Client: My target is the flagellar rod protein FlaI from Vibrio sp. 10N.286.49.B3: MDELNQLRDLDHQLMTKLHQSEINSEEISVLVDTREQRLNSILSKLAQDPSLKSCPQWHEAVVRTKTLLELMESETQRAGQALVKYRHGNKSVQQYKKFL

The starting nanobody, numbered sequentially along its chain, is: QVKLEESGGGSVQAGGSLRLSCAASGHTYEEYLMGWFRQVPGKEREGVARIYSVGGYTWYADSVRDRFTISQDNAKNTVYLQMNSLKLEDTAIYYCTLNGGGGYYEGDWGEVWGQGTQVTVSS

In silico complex, binder last:
């Protein structure tokens, strides 16, 4: 599913930017907002067709969601307050779990 | 089913080095998260080092950064933790973990844990 591939590309952009020595919070915010839009679209499609959960790309998206959550929490502790306002990604992660 | 086989633990004097290995088998997806957590008895488990299977992304607990290095051999699905300049506070049970190997369960992210290996650092 092309949306899962688009999500994968966006997730790798996030991982790359979170590994930079200085984190640009505006860039992260834009990517996180885009990620929520992509994820909501994917979740809507899964609600219509649950067989999509057997797709390997779906399971890989699940582990990338876990990975990004861990990475963002790690960077929040080191980078200070710049990432605090985007912790609502935990809510998107909890919604994601409902479809597994 | 995903299985983890850990090796490389043991006892070492402070300032010494150990290398932990964790071989994964049975997982079916190309993207997965592996790494190490450790636990001192009576305390909560803490993350030590993580490596994502694609892209070379790694991160470390602050207490081990610059001393520990996590690496991967994709052909064997094996992850290594090189632990240098070991301190008494590194004494713990070290657990290999893998997420994303075979399905997702609420609250555990498809997480698999090894049986743990003791690392003991003495002065």
């Amino acid at each position: 599913m092309d949306e899962l591939n688009q999500l994968r590309d966006l997730d790798h952009q996030l991982m790359t930017k979170l590994h930079q020595s200085e984190i640009n919070s505006e860039e992260i915010s834009v990517l996180v907002d885009t990620r929520e839009q992509r994820l909501n679209s994917i979740l809507s499609k899964l609600a219509q067709d649950p067989s999509l959960k057997s797709c390997p790309q779906w399971h890989e998206a699940v582990v990338r969601t876990k990975t990004l959550l861990e990475l963002m929490e790690s960077e929040t502790q080191r980078a200070g307050q710049a990432l605090v306002k985007y912790r609502h990604g935990n809510k998107s992660v909890q919604q994601y779990k409902k479809f597994l | 089913q995903v299985k983890l086989e850990e090796s490389g633990g043991g006892s070492v004097q402070a300032g010494g080095s150990l290398r932990l290995s964790c071989a994964a088998s049975g997982h079916t997806y190309e993207e997965y998260l592996m790494g190490w957590f450790r636990q001192v008895p009576g305390k909560e488990r803490e993350g030590v080092a993580r490596i994502y299977s694609v892209g070379g992304y790694t991160w470390y607990a602050d207490s081990v950064r610059d001393r520990f290095t996590i690496s991967q051999d994709n052909a064997k699905n094996t992850v290594y933790l090189q632990m240098n300049s070991l301190k008494l506070e590194d004494t713990a049970i070290y657990y290999c973990t893998l997420n994303g190997g075979g399905g997702y369960y609420e609250g555990d992210w498809g997480e698999v844990w090894g049986q743990g290996t003791q690392v003991t650092v003495s002065s």

Where does it sit?

Consultant: On a helical surface that includes the target's Met15 to His19 and Pro56 to Arg78. All structures and effects here come from computation, and none is confirmed by experiment.

Client: What does the step with Y57F in CDR2 and W109F in CDR3 do?

Consultant: The prediction is essentially unchanged, so the starting design remains the parent, the best so far. Phe57 gives up a hydrogen bond to the target's Thr16 but lies against Met15, Thr16 and His19. The smaller ring at 109 trades the target's Thr65, Lys66 and Lys97 for Val62 and Leu100.

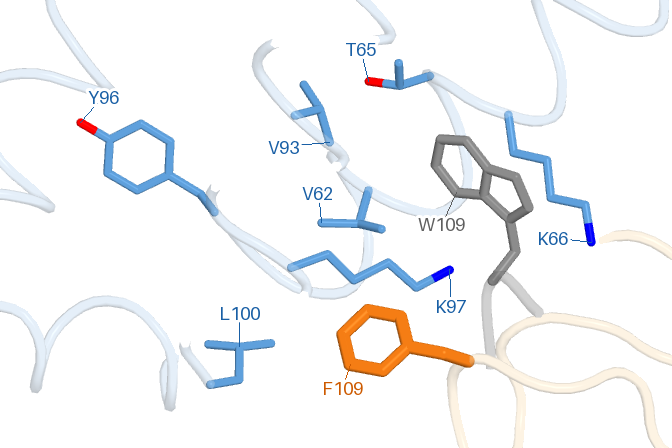
W109F near the target's Val62, Lys66 and Leu100, with the old side chain gray, the new one orange and target residues blue. Each close-up shows one of several predicted models, with close polar atoms joined by dashes; the description keeps to bonds found in a majority of the models.

Client: And Y57F with G100T in CDR3?

Consultant: That pair comes out ahead in the prediction and becomes the parent. Phe57 again covers the target's Met15, Thr16 and His19. Thr100 grazes the target's His59 as well as Val63, and the binder's Gly101 gains a backbone hydrogen bond to His59. The loop may sit better, but neither mutation is tested alone.

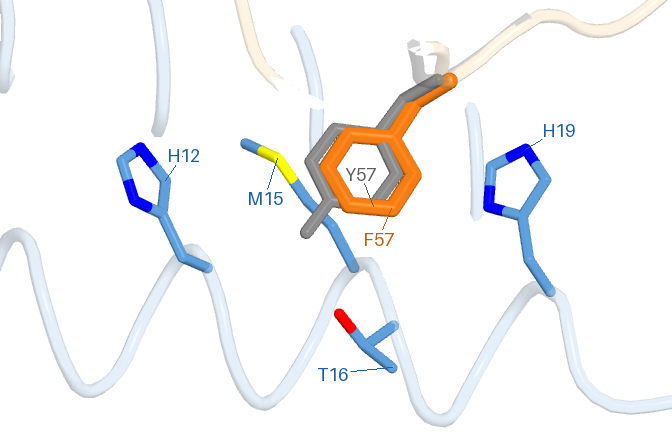
Y57F beside the target's Met15, Thr16 and His19.

Client: What about E111D in CDR3?

Consultant: The predicted effect is neutral, and the parent stays. Glu111 sits near the target's like-charged Glu70, whereas the shorter Asp111 forms a salt bridge with its Lys66. That gain may be offset by the binder's Glu31 losing contact with the target's Arg8 and a backbone hydrogen bond to Glu60.

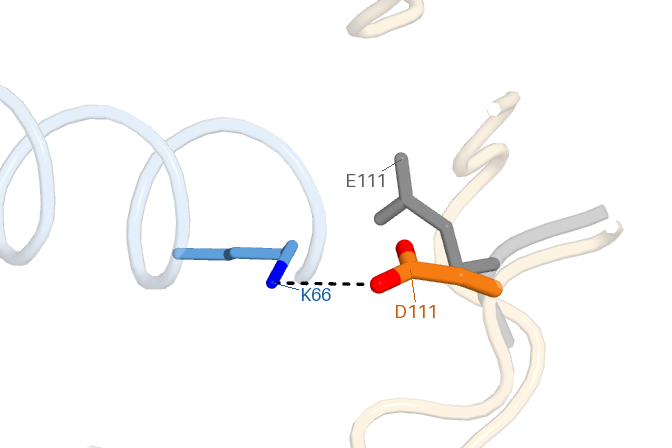
E111D with the target's Lys66.

Client: How do W59K in CDR2 and W109Q fare?

Consultant: They come out behind in the prediction. Trp59 spans the target's Thr67, Glu70, Leu71 and Ser74, while Lys59 reaches only Glu70. Trp109 rests against the target's Val62, Thr65, Lys66 and Asn90, while Gln109 holds no lasting contact, and the pose shifts. Flexible polar side chains probably cannot replace two broad rings.

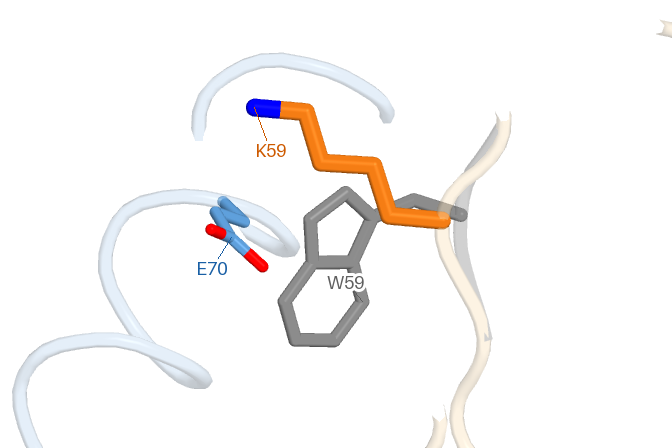
W59K by the target's Glu70, with the old binder overlaid on the new pose.

Client: What happens with L33F in CDR1?

Consultant: It is predicted to bind much more weakly. Leu33 only brushes the target's Val63, Lys66, Thr67 and Glu70, and with Phe33 the complex cannot be placed reliably. The ring may be too bulky, though there are no dependable contacts to confirm that.

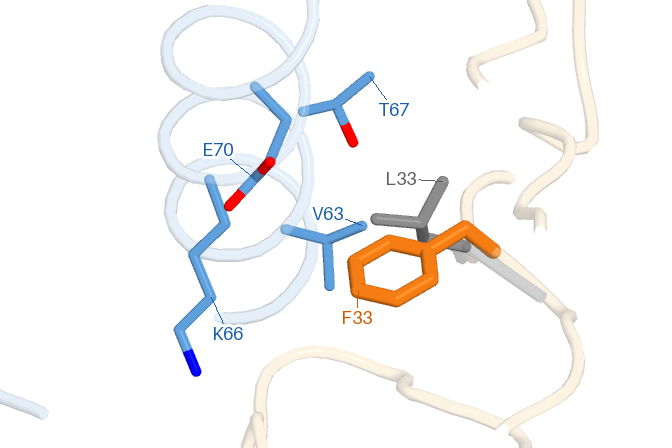
L33F among the target's Val63, Lys66, Thr67 and Glu70.

Client: And L33T?

Consultant: The predicted effect is strongly negative. Thr33 still skims the target's Val63 and Thr67 but no longer reaches Lys66 or Glu70. Such small contact changes hardly explain the drop. Since both a larger and a smaller residue do badly, I infer that leucine's shape matters, perhaps in supporting the binder's loops.

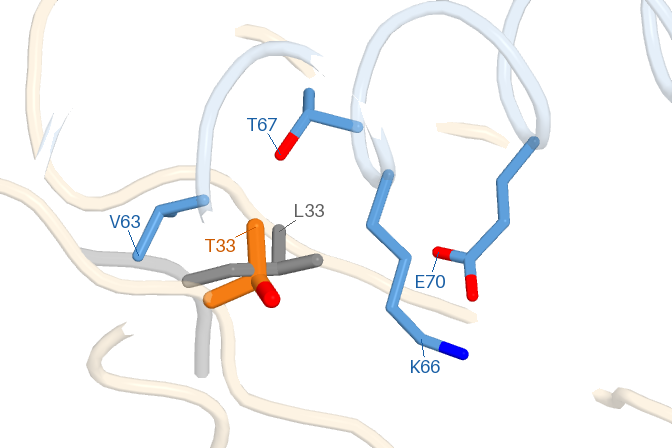
L33T facing the target's Val63, Lys66, Thr67 and Glu70.

Client: Suppose I combine Y29M in CDR1 with N99P and D108N in CDR3?

Consultant: That variant falls far behind in the prediction. Tyr29 lies against the target's Pro56, His59 and Glu60; Met29 keeps only Glu60 and adds Val63. Pro99 touches the target's Lys66 instead of Val63, and Asn108 loses a faint contact with Lys66. The missing ring or proline's backbone constraint could be responsible, but their effects cannot be separated.

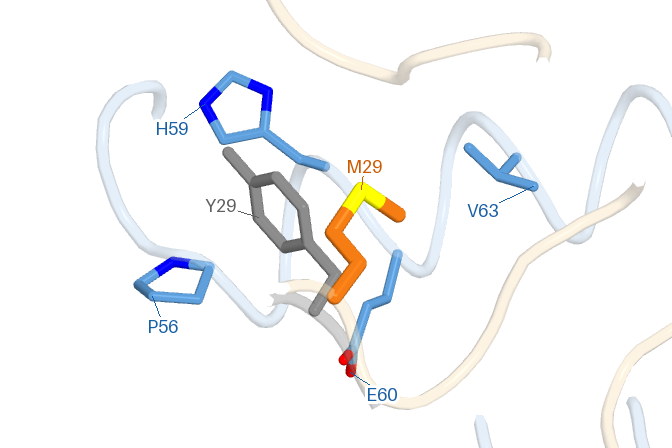
Y29M near the target's Pro56, His59, Glu60 and Val63.

Client: What about R50D in CDR2, with F57Y and W109N?

Consultant: Predicted binding is far weaker. Arg50 forms a salt bridge with the target's Glu70, whereas Asp50 puts a negative charge against it. Asn109 loses the tryptophan's contacts, and the binder's Trp59 lets go of the target's Thr67, Leu71 and Ser74. Tyr57 regains its hydrogen bond to the target's Thr16. The charge reversal and lost packing are plausible causes.

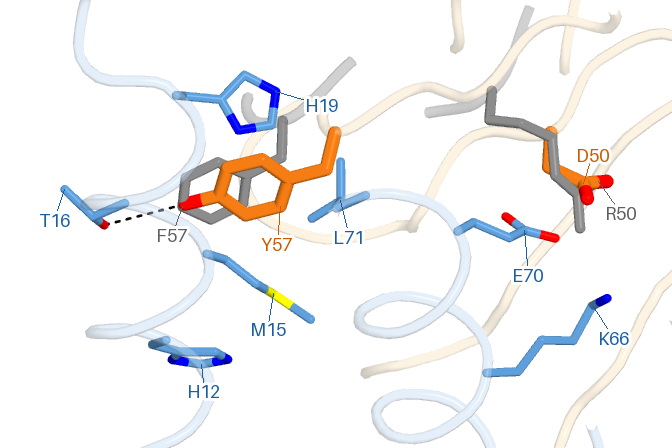
F57Y and R50D with the target's Met15, Thr16, His19 and Glu70.

Client: Does E111L change anything?

Consultant: It comes out level in the prediction, so the parent stands. Leu111 removes the like-charge pairing with the target's Glu70 but finds no stable contact. With glutamate, aspartate and leucine all comparable, this position seems tolerant.

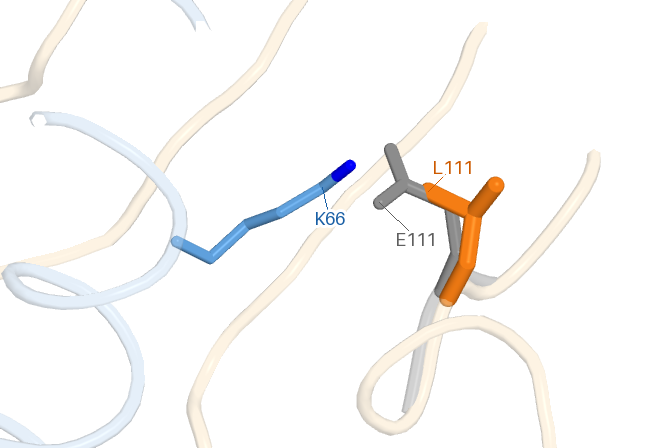
E111L with the target's Lys66.

Client: And Y52F in CDR2?

Consultant: This mutation is predicted to bind more tightly and is carried forward. Both rings sit against the target's Met15, Arg64 and Thr67, while the binder's Glu31 shifts its packing from the target's Arg8 to Arg64. The hydroxyl has no hydrogen bond to the target, so removing it may avoid burying an unsatisfied polar group.

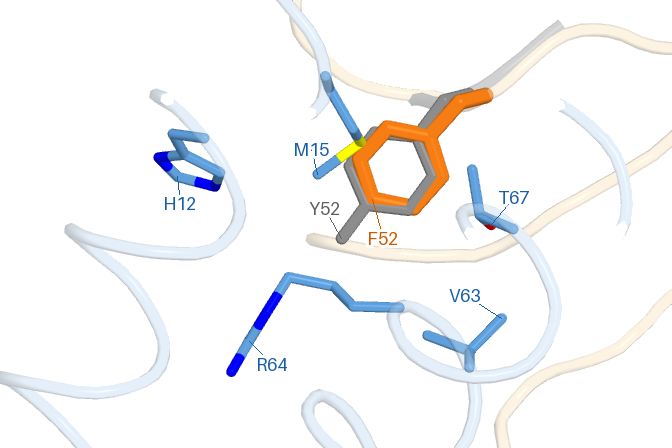
Y52F against the target's Met15, Arg64 and Thr67.

Client: What does G101T in CDR3 do?

Consultant: The predicted effect is negative. Gly101 lightly touches the target's His59, Val62 and Val63. Thr101 presses against Val62 alone, and the binder's Trp109 loses the target's Lys97. The loop may need glycine's small size or backbone freedom here.

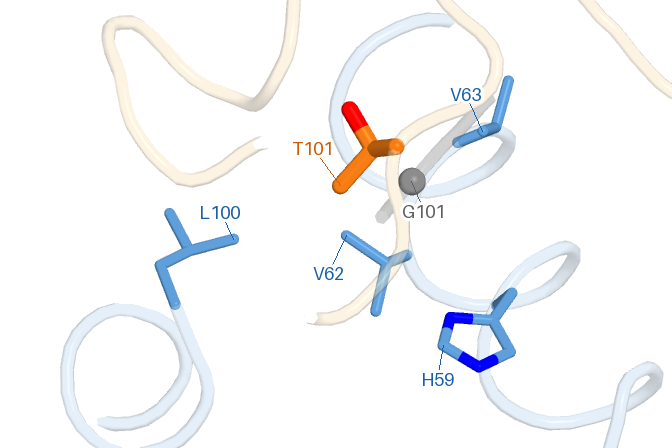
G101T near the target's His59, Val62 and Val63.

Client: How about F52L, G101M and W109L together?

Consultant: They come out far behind in the prediction, with no trustworthy placement on the target. They remove the ring against the target's Met15, Arg64 and Thr67, shrink the one against Val62, Thr65 and Lys66, and add bulk at 101. Hydrophobicity alone seems insufficient, but I cannot single out one mutation.

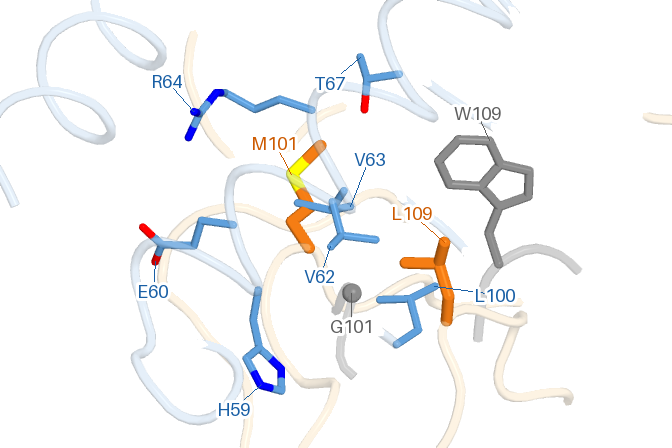
W109L and G101M overlaid on the parent's pose, near the target's His59, Val62, Val63 and Leu100.

Client: And E31R in CDR1, with R50F and T58N in CDR2?

Consultant: The predicted effect is strongly negative, and the pose is uncertain. In the parent, Glu31 hydrogen-bonds to the target's His12 and forms a salt bridge with Arg64, Arg50 pairs with Glu70, and Thr58 grazes His19. The mutations remove the binder's half of both salt bridges, and Arg31 could repel the target's Arg64.

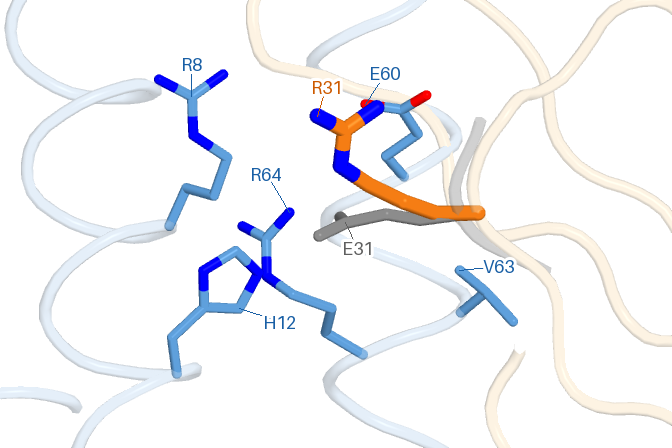
E31R overlaid on the parent's pose, near the target's His12, Glu60 and Arg64.

Client: What about G102K, Y105E and D108G, all in CDR3?

Consultant: The trio comes out ahead in the prediction and becomes the parent. Lys102 lies against the target's His59, which glycine only brushes. Glu105 gains a light touch on the target's Lys53, and position 108 has no lasting contact before or after. The binder's Tyr104 now packs and hydrogen-bonds with the target's Trp58, and Tyr29 gains Glu60. This step alone cannot apportion the credit.

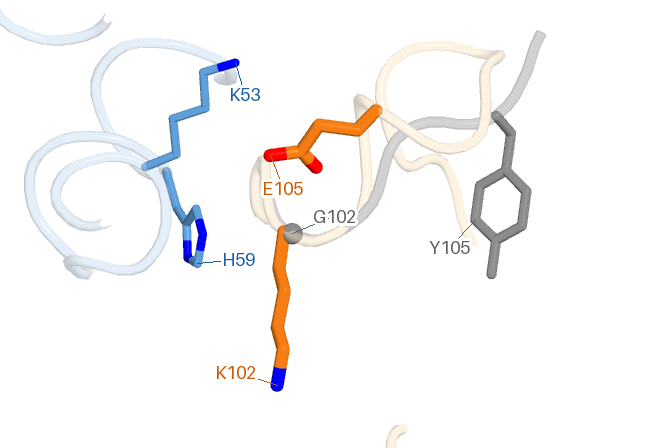
Y105E and G102K with the target's Lys53 and His59, the old binder overlaid on the new pose.

Client: What happens with Y104L?

Consultant: Predicted binding is about the same, and the parent is kept. Leu104 loses the tyrosine's hydrogen bond to the target's Trp58 and its packing with Trp58, Val62 and Phe99. The contacts do not explain the tie, which suggests that they contribute less than their appearance implies.

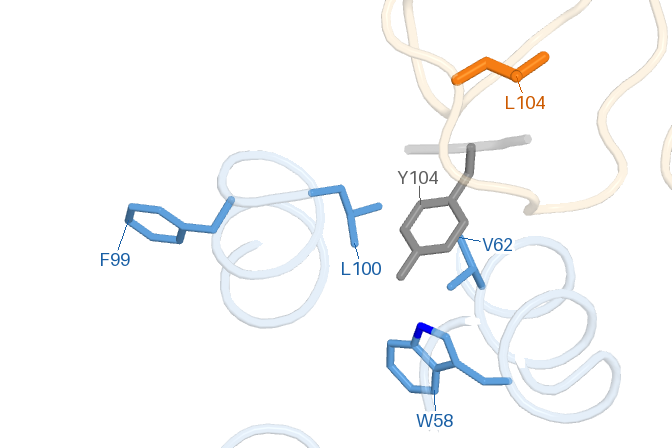
Y104L near the target's Trp58, Val62 and Phe99.

Client: And K102G?

Consultant: The reversion is predicted to bind more weakly. Gly102 only skims the target's His59, the binder's Tyr104 leaves the target's Trp58, and Tyr29 loses Glu60. This isolates a contribution from Lys102, probably through packing against His59 or shaping the loop, since Tyr104's contacts appear dispensable.

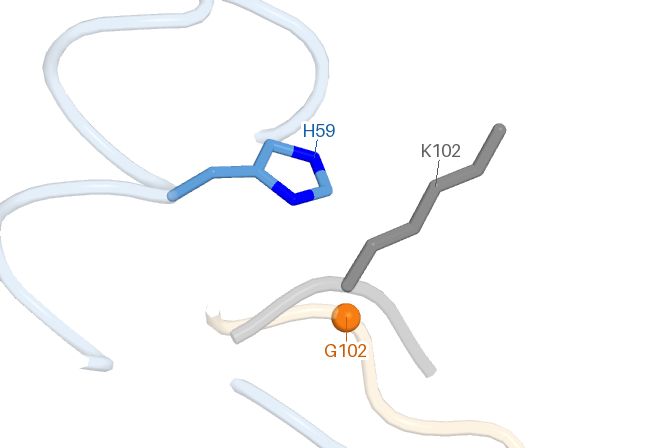
K102G by the target's His59, with the old binder overlaid on the new pose.

Client: Which design is best overall?

Consultant: The one carrying Y52F, Y57F, G100T, G102K, Y105E and D108G. It comes out far ahead of the start in the prediction, with a confidently modelled interface: QVKLEESGGGSVQAGGSLRLSCAASGHTYEEYLMGWFRQVPGKEREGVARIFSVGGFTWYADSVRDRFTISQDNAKNTVYLQMNSLKLEDTAIYYCTLNTGKGYEEGGWGEVWGQGTQVTVSS

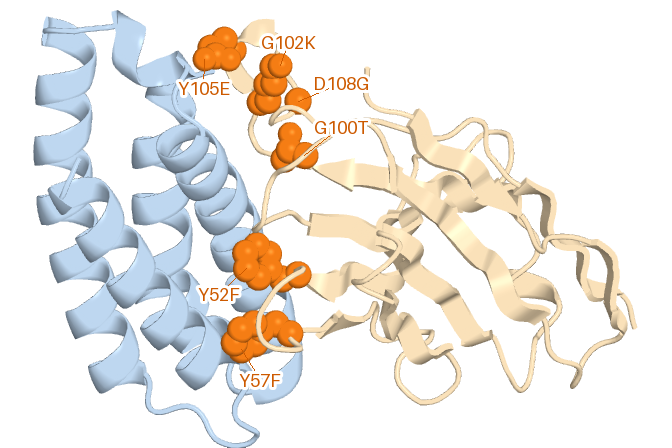
The final complex, with the target pale blue, the binder pale orange and side chains that differ from the start as orange spheres.

Client: So what does this target want from a binder?

Consultant: The predictions favor aromatic rings laid across its helices. The binder's Phe52 covers the target's Met15, Arg64 and Thr67, where it does better than tyrosine, and Phe57 covers Met15, Thr16 and His19. Trp59 spans the target's Thr67 to Ser74, a ring at 109 sits by Val62, and Tyr29 meets Pro56, His59 and Glu60. They also favor complementary charges, with the binder's Glu31 facing the target's Arg64 and Arg50 facing Glu70. Apart from position 52, the support for these rings and charges comes from contacts and combined mutations.

Single mutations argue for keeping the binder's Leu33, Gly101 and Lys102, while positions 104 and 111 tolerate the changes tried. The predictions advise against resizing Leu33, adding bulk at 101, replacing the interface rings with nonaromatic side chains, or reversing either salt-bridging charge.